How do you grip a surface where acids and arginines sit right beside greasy methionines and branched hydrocarbons? A binder has to cover the oily parts without stranding a charge away from water. That is the problem a PRC-barrel domain-containing protein from Methanobacterium poses for this nanobody.

The target: MHAKDLSGKDIVDSNGDTVGVVDDLEIDVTNKMVTGIIAKEGTISGKLGMGEERVISMDMVDAIGDKVILRRMERRM

The starting nanobody: QVQLVESGGGLVQAGGSLRLSCAASGSTSRINEWGWYRQAPGKQRELVAAITIFGSTEYADSVKGRFTLSRDNAKNTVYLQMNSLKPEDTAVYYCNVYGPDEYWGQGTQVTVSS

Predicted structure:
Amino acid sequence: MHAKDLSGKDIVDSNGDTVGVVDDLEIDVTNKMVTGIIAKEGTISGKLGMGEERVISMDMVDAIGDKVILRRMERRM
Amino acid sequence: QVQLVESGGGLVQAGGSLRLSCAASGSTSRINEWGWYRQAPGKQRELVAAITIFGSTEYADSVKGRFTLSRDNAKNTVYLQMNSLKPEDTAVYYCNVYGPDEYWGQGTQVTVSS
């Protein structure tokens, strides 16, 4: 899978609801790691340049396939 | 760097309502998750409610149906509407953000008198 294949994929939450679309990747070039997904809210509005750019940390991602699946929220503390 | 400012706590009679606010400033584009936690004297801090940047929510069982978490994207602010308050809701309430850096607010006291 190439980085360009991720652009435009739907992002879904742990309930399967579509919440955004992949715009780009964030890379740490020193450690040669993908650190995050650059996302836009909404599927259609994001393609029209609407909505804020968000950085989703890779530790929030459960799986990447036809869609990007976010993990369940974990309780912290 | 993210700074969190909480407001809206106070003293209220049982059955009453309060609305807590948490405003974030600074580098907010990396906030992936907002949360409200609470800690009563002698107890461990517990999650009350959480919301993702896309609006998915989770609530503690003890507050479901009474508390509602919402987000105002334009203000980088989350609100916790607390209805039907009980004395056992008495605690210091803390705002939290995560993504993967974690930041905490100073806490706001909520006291529910019986």

Every structure and outcome here is computed, with no assay behind it. Numbering runs sequentially along each chain, not by an antibody scheme, and residues are the binder's unless labelled as the target's. Each design is compared with the template, the best sequence so far.

Q: Y98, in CDR3, hydrogen-bonds to target D59 and lies against target D59 and R76. How is binding affected by Y98E?

A: It isn't, really, in the prediction. E98 trades the target D59 contacts for a salt bridge with target R76. The binder shifts: T28 gains a backbone hydrogen bond to target R54, while F54 leaves target E41 and S56 loses its bond to target D13. Gains and losses seem to cancel, and the template stays.

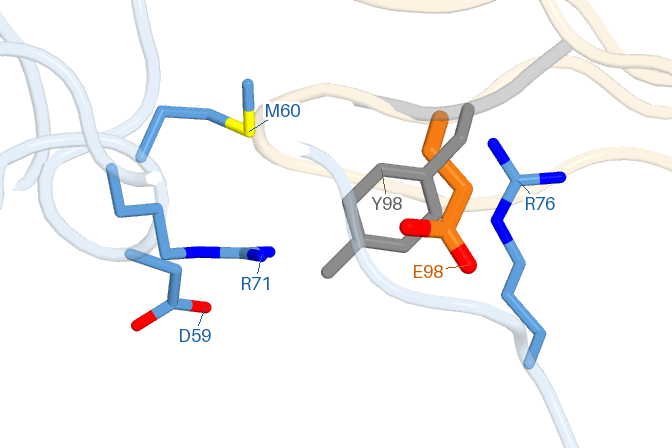
Y98E near target D59 and R76, with the old side chain gray, the new one orange and target residues blue. Dashes in these pictures mark polar contacts in a single prediction; only those that persist from model to model count as bonds in the text.

Q: P100, in CDR3, grazes target S57 and D59. Is P100T affinity-enhancing, affinity-reducing or affinity-neutral?

A: Predicted to be neutral, so it is not kept. T100 makes no lasting contact, and the proline probably had little to lose.

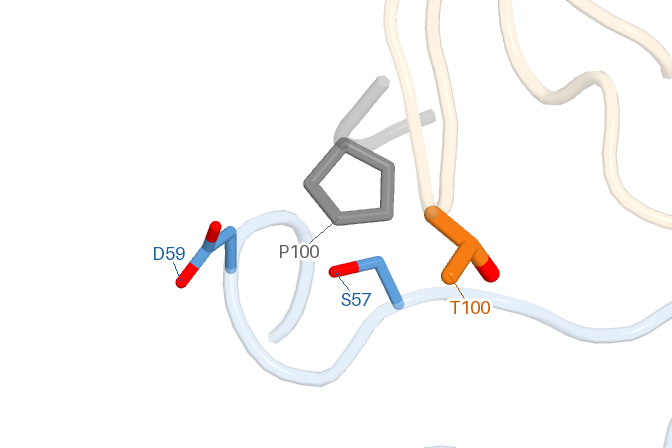
P100T beside target S57 and D59.

Q: If Y98W replaced the tyrosine touching target D59 and R76, would the complex be more or less stable?

A: About equally stable, as modelled. Tryptophan loses the hydrogen bond but rests against target D59, R71 and R76, which may compensate. The template keeps Y98.

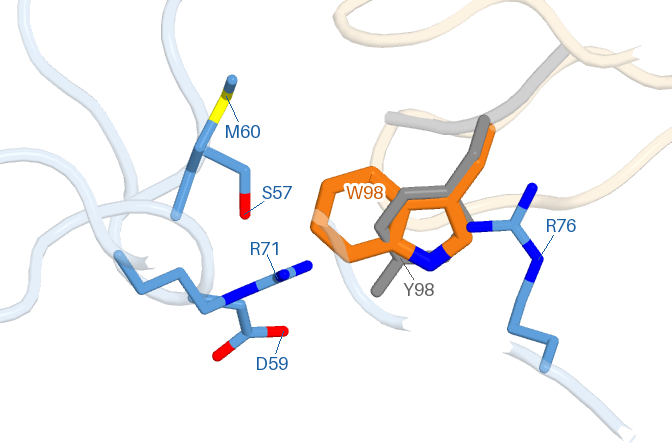
Y98W among target D59, R71 and R76.

Q: I53, in CDR2, leans on target R54. What does I53V do to binding?

A: It improves predicted binding, and this design becomes the template. The smaller valine still touches target R54, and E58 gains a hydrogen bond to the backbone of target E74. Trimming one carbon may let the loop settle better.

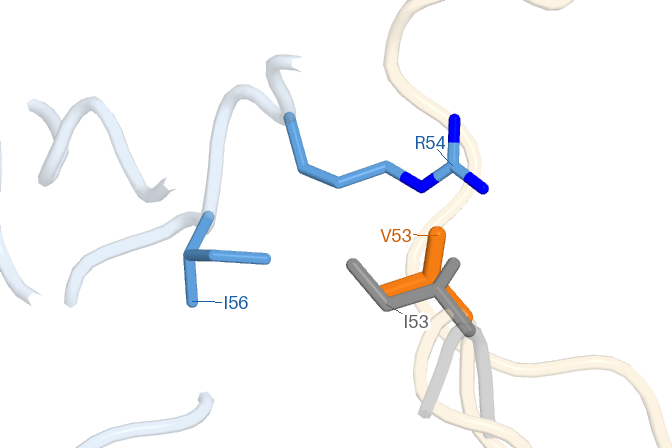
I53V beside target R54 and I56.

Q: R30, in CDR1, forms a salt bridge with target E26. Does R30Y raise affinity, lower it or leave it alone?

A: It lowers predicted affinity sharply. The binder can no longer be placed reliably, so its new contacts are unknown. The likely cause is losing the positive charge that paired with the glutamate.

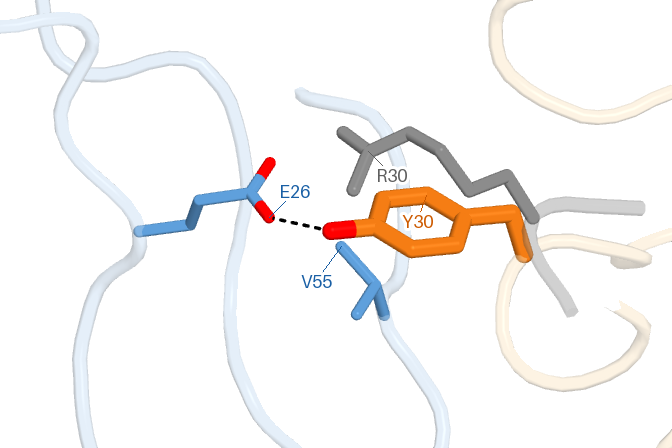
R30Y near target E26 and V55.

Q: T52, in CDR2, nestles against target M60 and M73. Would T52L make the complex more or less stable?

A: Less stable, by prediction, with no dependable bound arrangement. Leucine usually suits methionine neighbours, but it may be too bulky here.

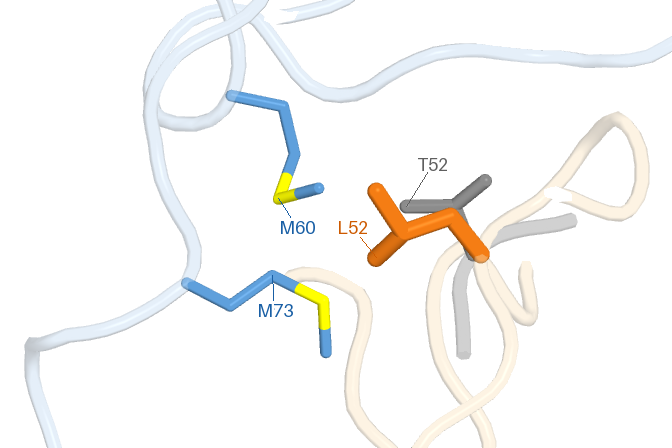
T52L beside target M60 and M73.

Q: How does binding respond to Y98T, which removes the ring lying against target D59 and R76?

A: Negatively, in the model. T98 only brushes target R76, and the binder shifts. T28, S29 and R30 pick up contacts along target R54 and V55, but E33 loses a salt bridge to target R71, L47 leaves target E74, and S56 loses its bond to target D13. Threonine seems too short to fill the ring's place.

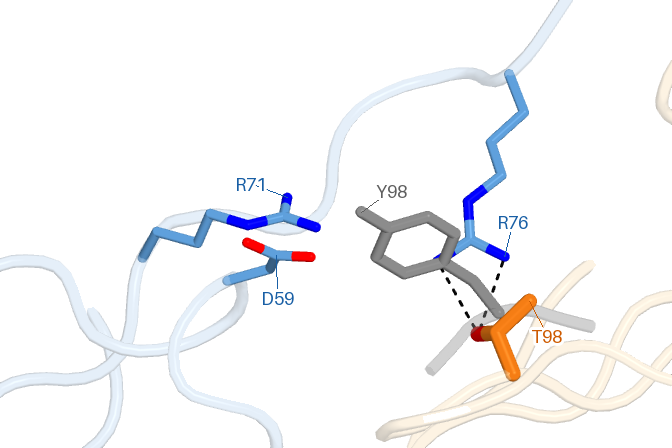
Y98T near target D59, R71 and R76.

Q: In this template, CDR1's E33 forms salt bridges with target R71 and R76 and touches target M73. How would you classify E33D?

A: As reducing predicted affinity, and the docking becomes uncertain. Aspartate keeps the charge but is one carbon shorter, perhaps too short to reach both arginines.

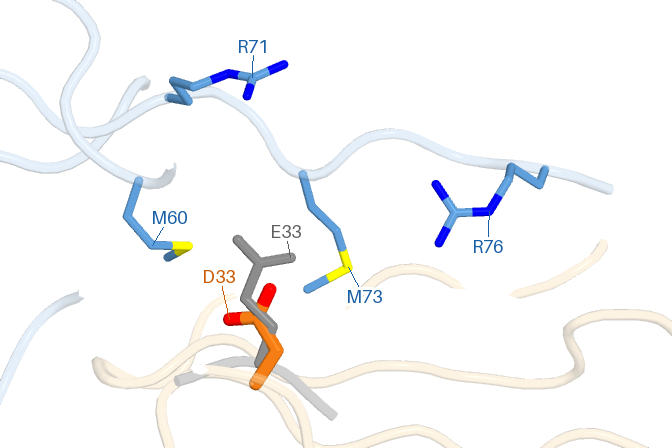
E33D among target R71, M73 and R76.

Q: N32, in CDR1, hydrogen-bonds to the backbone of target V55 and S57 and touches target M60. With N32I, would the complex gain or lose stability?

A: It is predicted to lose a great deal, and no clear binding mode emerges. Isoleucine's side chain cannot hydrogen-bond, so it probably leaves the target strand's backbone groups without partners.

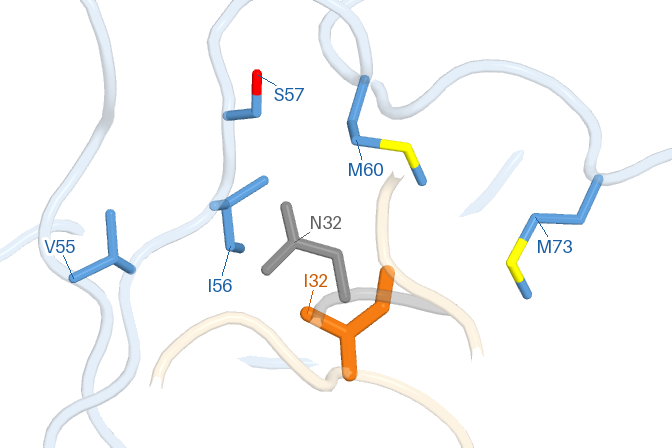
N32I along target V55, S57 and M60.

Q: E33 pairs with target R71 and R76. How is binding affected by E33T?

A: Very negatively, as computed, with no trustworthy structure to inspect. Threonine has neither glutamate's charge nor its reach, so both salt bridges presumably go.

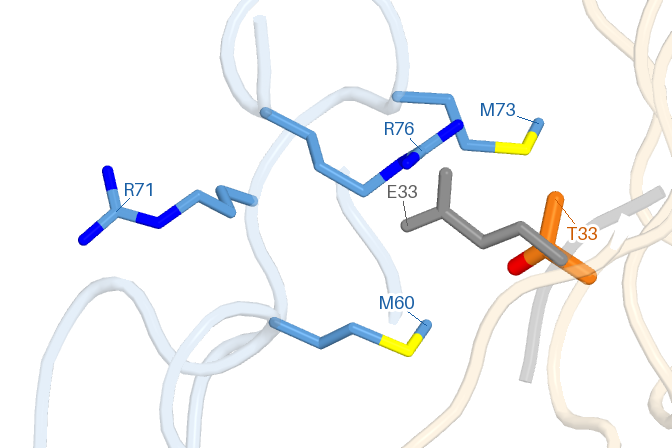
E33T near target R71, M73 and R76.

Q: E33Q puts an amide in place of the acid facing those same target arginines. Is it enhancing, reducing or neutral?

A: Affinity-reducing, the prediction says, and the binder's position is unresolved. Glutamine preserves the length, which suggests that the charge matters as well.

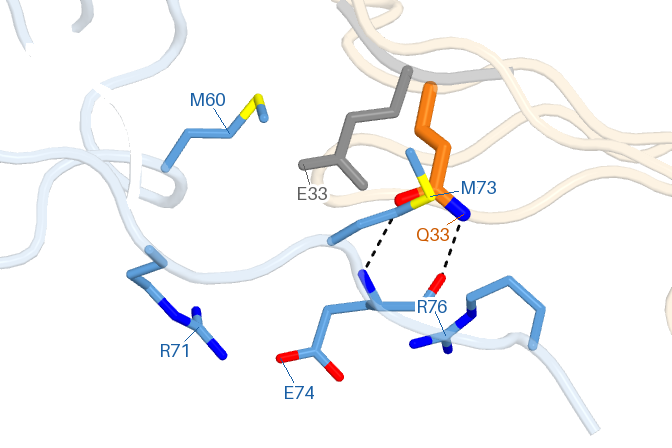
E33Q beside target R71, M73 and R76.

Q: If Y98D replaced the ring contacting target D59 and R76, would the complex be more or less stable?

A: Far less stable, as modelled, with no settled geometry. A short acid gives up the ring's broad surface and may also repel target D59.

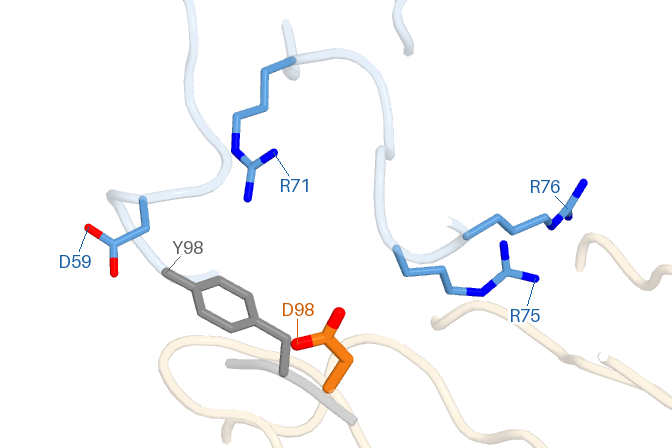
Y98D near target D59, R71 and R76.

Q: N96, in CDR3, hydrogen-bonds to target R76. What does N96Y do to binding?

A: Predicted binding falls steeply, and the complex is too uncertain to read. A large ring may crowd target R76, which E33 and Y98 also contact.

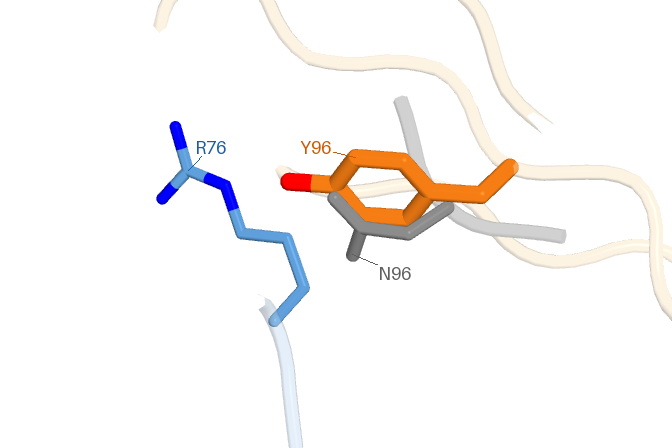
N96Y beside target R76.

Q: Y98 still contacts target D59 and R76 in the template carrying V53. In this background, is Y98E enhancing, reducing or neutral?

A: Strongly affinity-reducing in the prediction, with no reliable placement. The same mutation was neutral in the starting design. Perhaps the compensating shift is no longer available, but the contacts don't explain the difference.

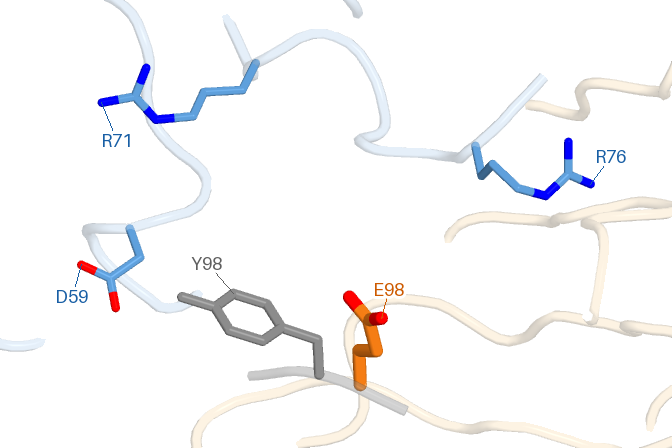
Y98E among target D59, R71 and R76.

Q: P100 now rests against target S57. Would P100R make the complex more or less stable?

A: More stable, by prediction, so P100R joins I53V in the template. R100 has no persistent target contact, though R30 gains one with target V55. A freer loop or a loose attraction to target D59 might help, but no direct contact by R100 explains the gain.

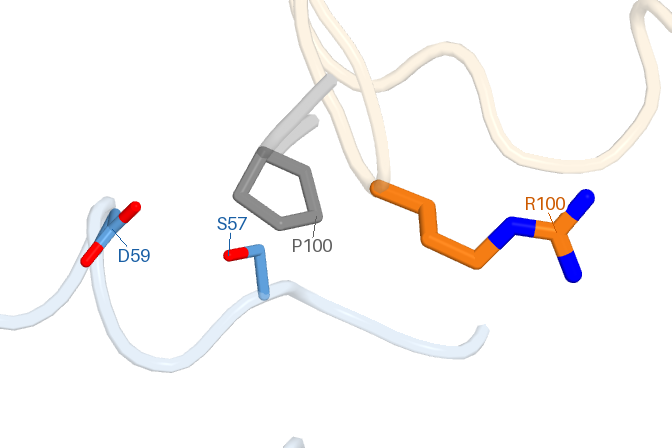
P100R near target S57 and D59.

Q: S56, in CDR2, touches target D13 and hydrogen-bonds to it. How is binding affected by S56T?

A: Positively, in the model, and the mutation is carried forward. T56 keeps both interactions. Its extra methyl may steady the hydroxyl or improve the fit, though the contacts themselves are unchanged.

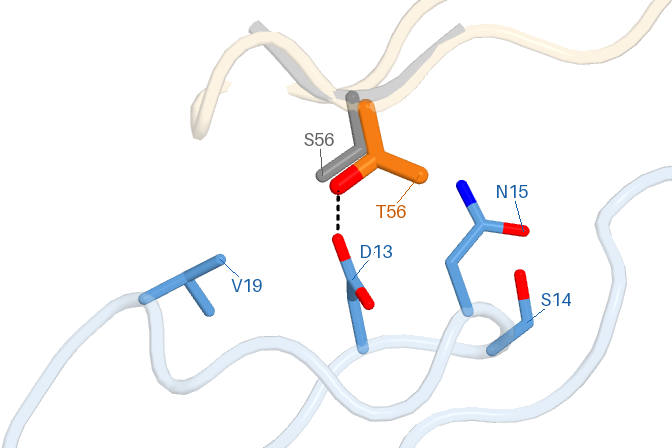
S56T beside target D13 and S14.

Q: F54, in CDR2, sits against target V19, E41, I56 and L70. Does F54R enhance affinity, reduce it or neither?

A: It greatly reduces predicted affinity, leaving no credible bound structure. Arginine could in principle pair with target E41, but the rest of this patch is hydrocarbon, probably a costly place to bury a charge.

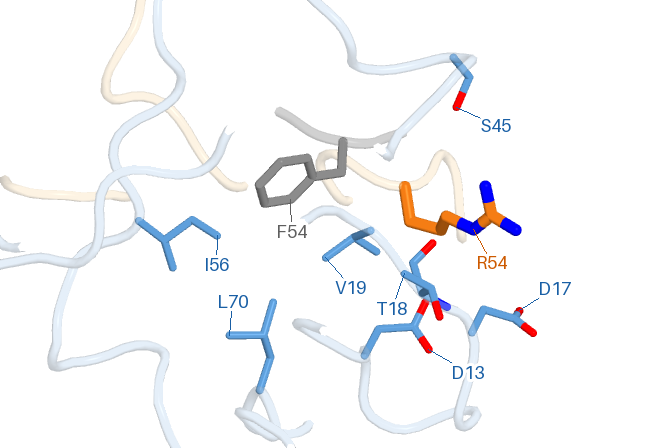
F54R among target V19, I56 and L70.

Q: E33 still bridges target R71 and R76 and touches target M73. If E33D went into the template carrying R100 and T56, would the complex be more or less stable?

A: Much less stable, as computed, and again the docking is uncertain. Gains elsewhere apparently cannot make up for the shorter reach.

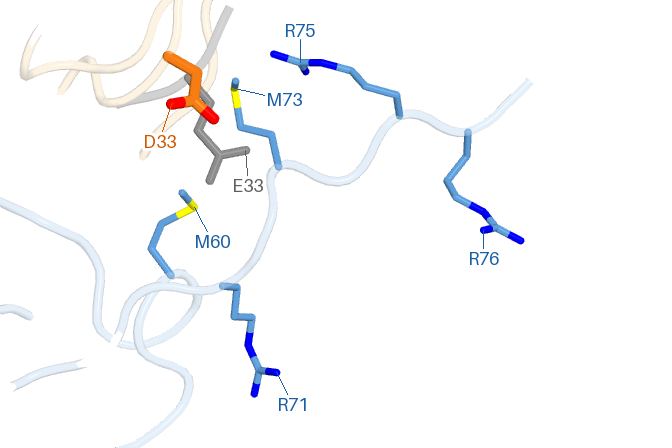
E33D near target R71, M73 and R76.

The best design combines I53V, S56T and P100R. It is predicted to bind far better than the start, with moderate confidence in the modelled interface.

Its sequence: QVQLVESGGGLVQAGGSLRLSCAASGSTSRINEWGWYRQAPGKQRELVAAITVFGTTEYADSVKGRFTLSRDNAKNTVYLQMNSLKPEDTAVYYCNVYGRDEYWGQGTQVTVSS

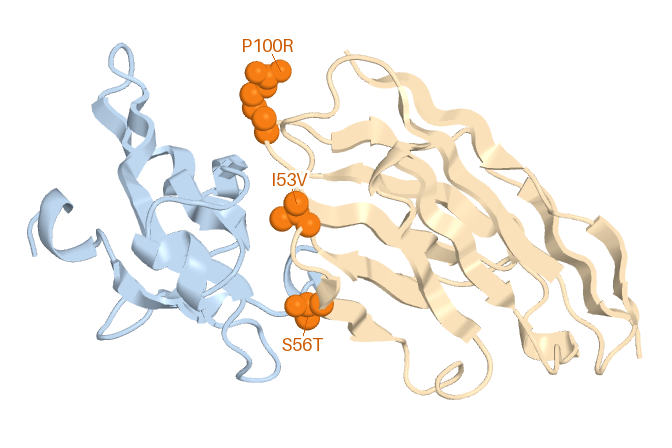
The final complex, with the target pale blue, the binder pale orange and the side chains from I53V, S56T and P100R as orange spheres.

So what does this target want? In CDR1, the predictions favor precise polar partners: a positive R30 for target E26, the N32 amide for the backbone of target V55 and S57, and a full-length acid, E33, for target R71 and R76.

In CDR2, they favor hydrophobic F54 on the patch formed by target V19, I56 and L70. Around it go compact, branched side chains: T52 against target M60 and M73, V53 against target R54, and T56 offering a hydroxyl to target D13. E58, never mutated, adds a salt bridge to target R72 and bonds to the neighbouring backbone in the final model.

CDR3 gathers around target R76, with a small polar N96, an acidic E102 and an aromatic ring at 98 that also covers target D59. Framework Y37 adds a hydrogen bond to the same arginine. R100 is favored for reasons that remain unclear.

The predictions argue against removing the charge at 30 or 33, shortening 33, making 32 hydrophobic, adding bulk at 52 or 96, putting arginine at 54, or giving up the ring at 98.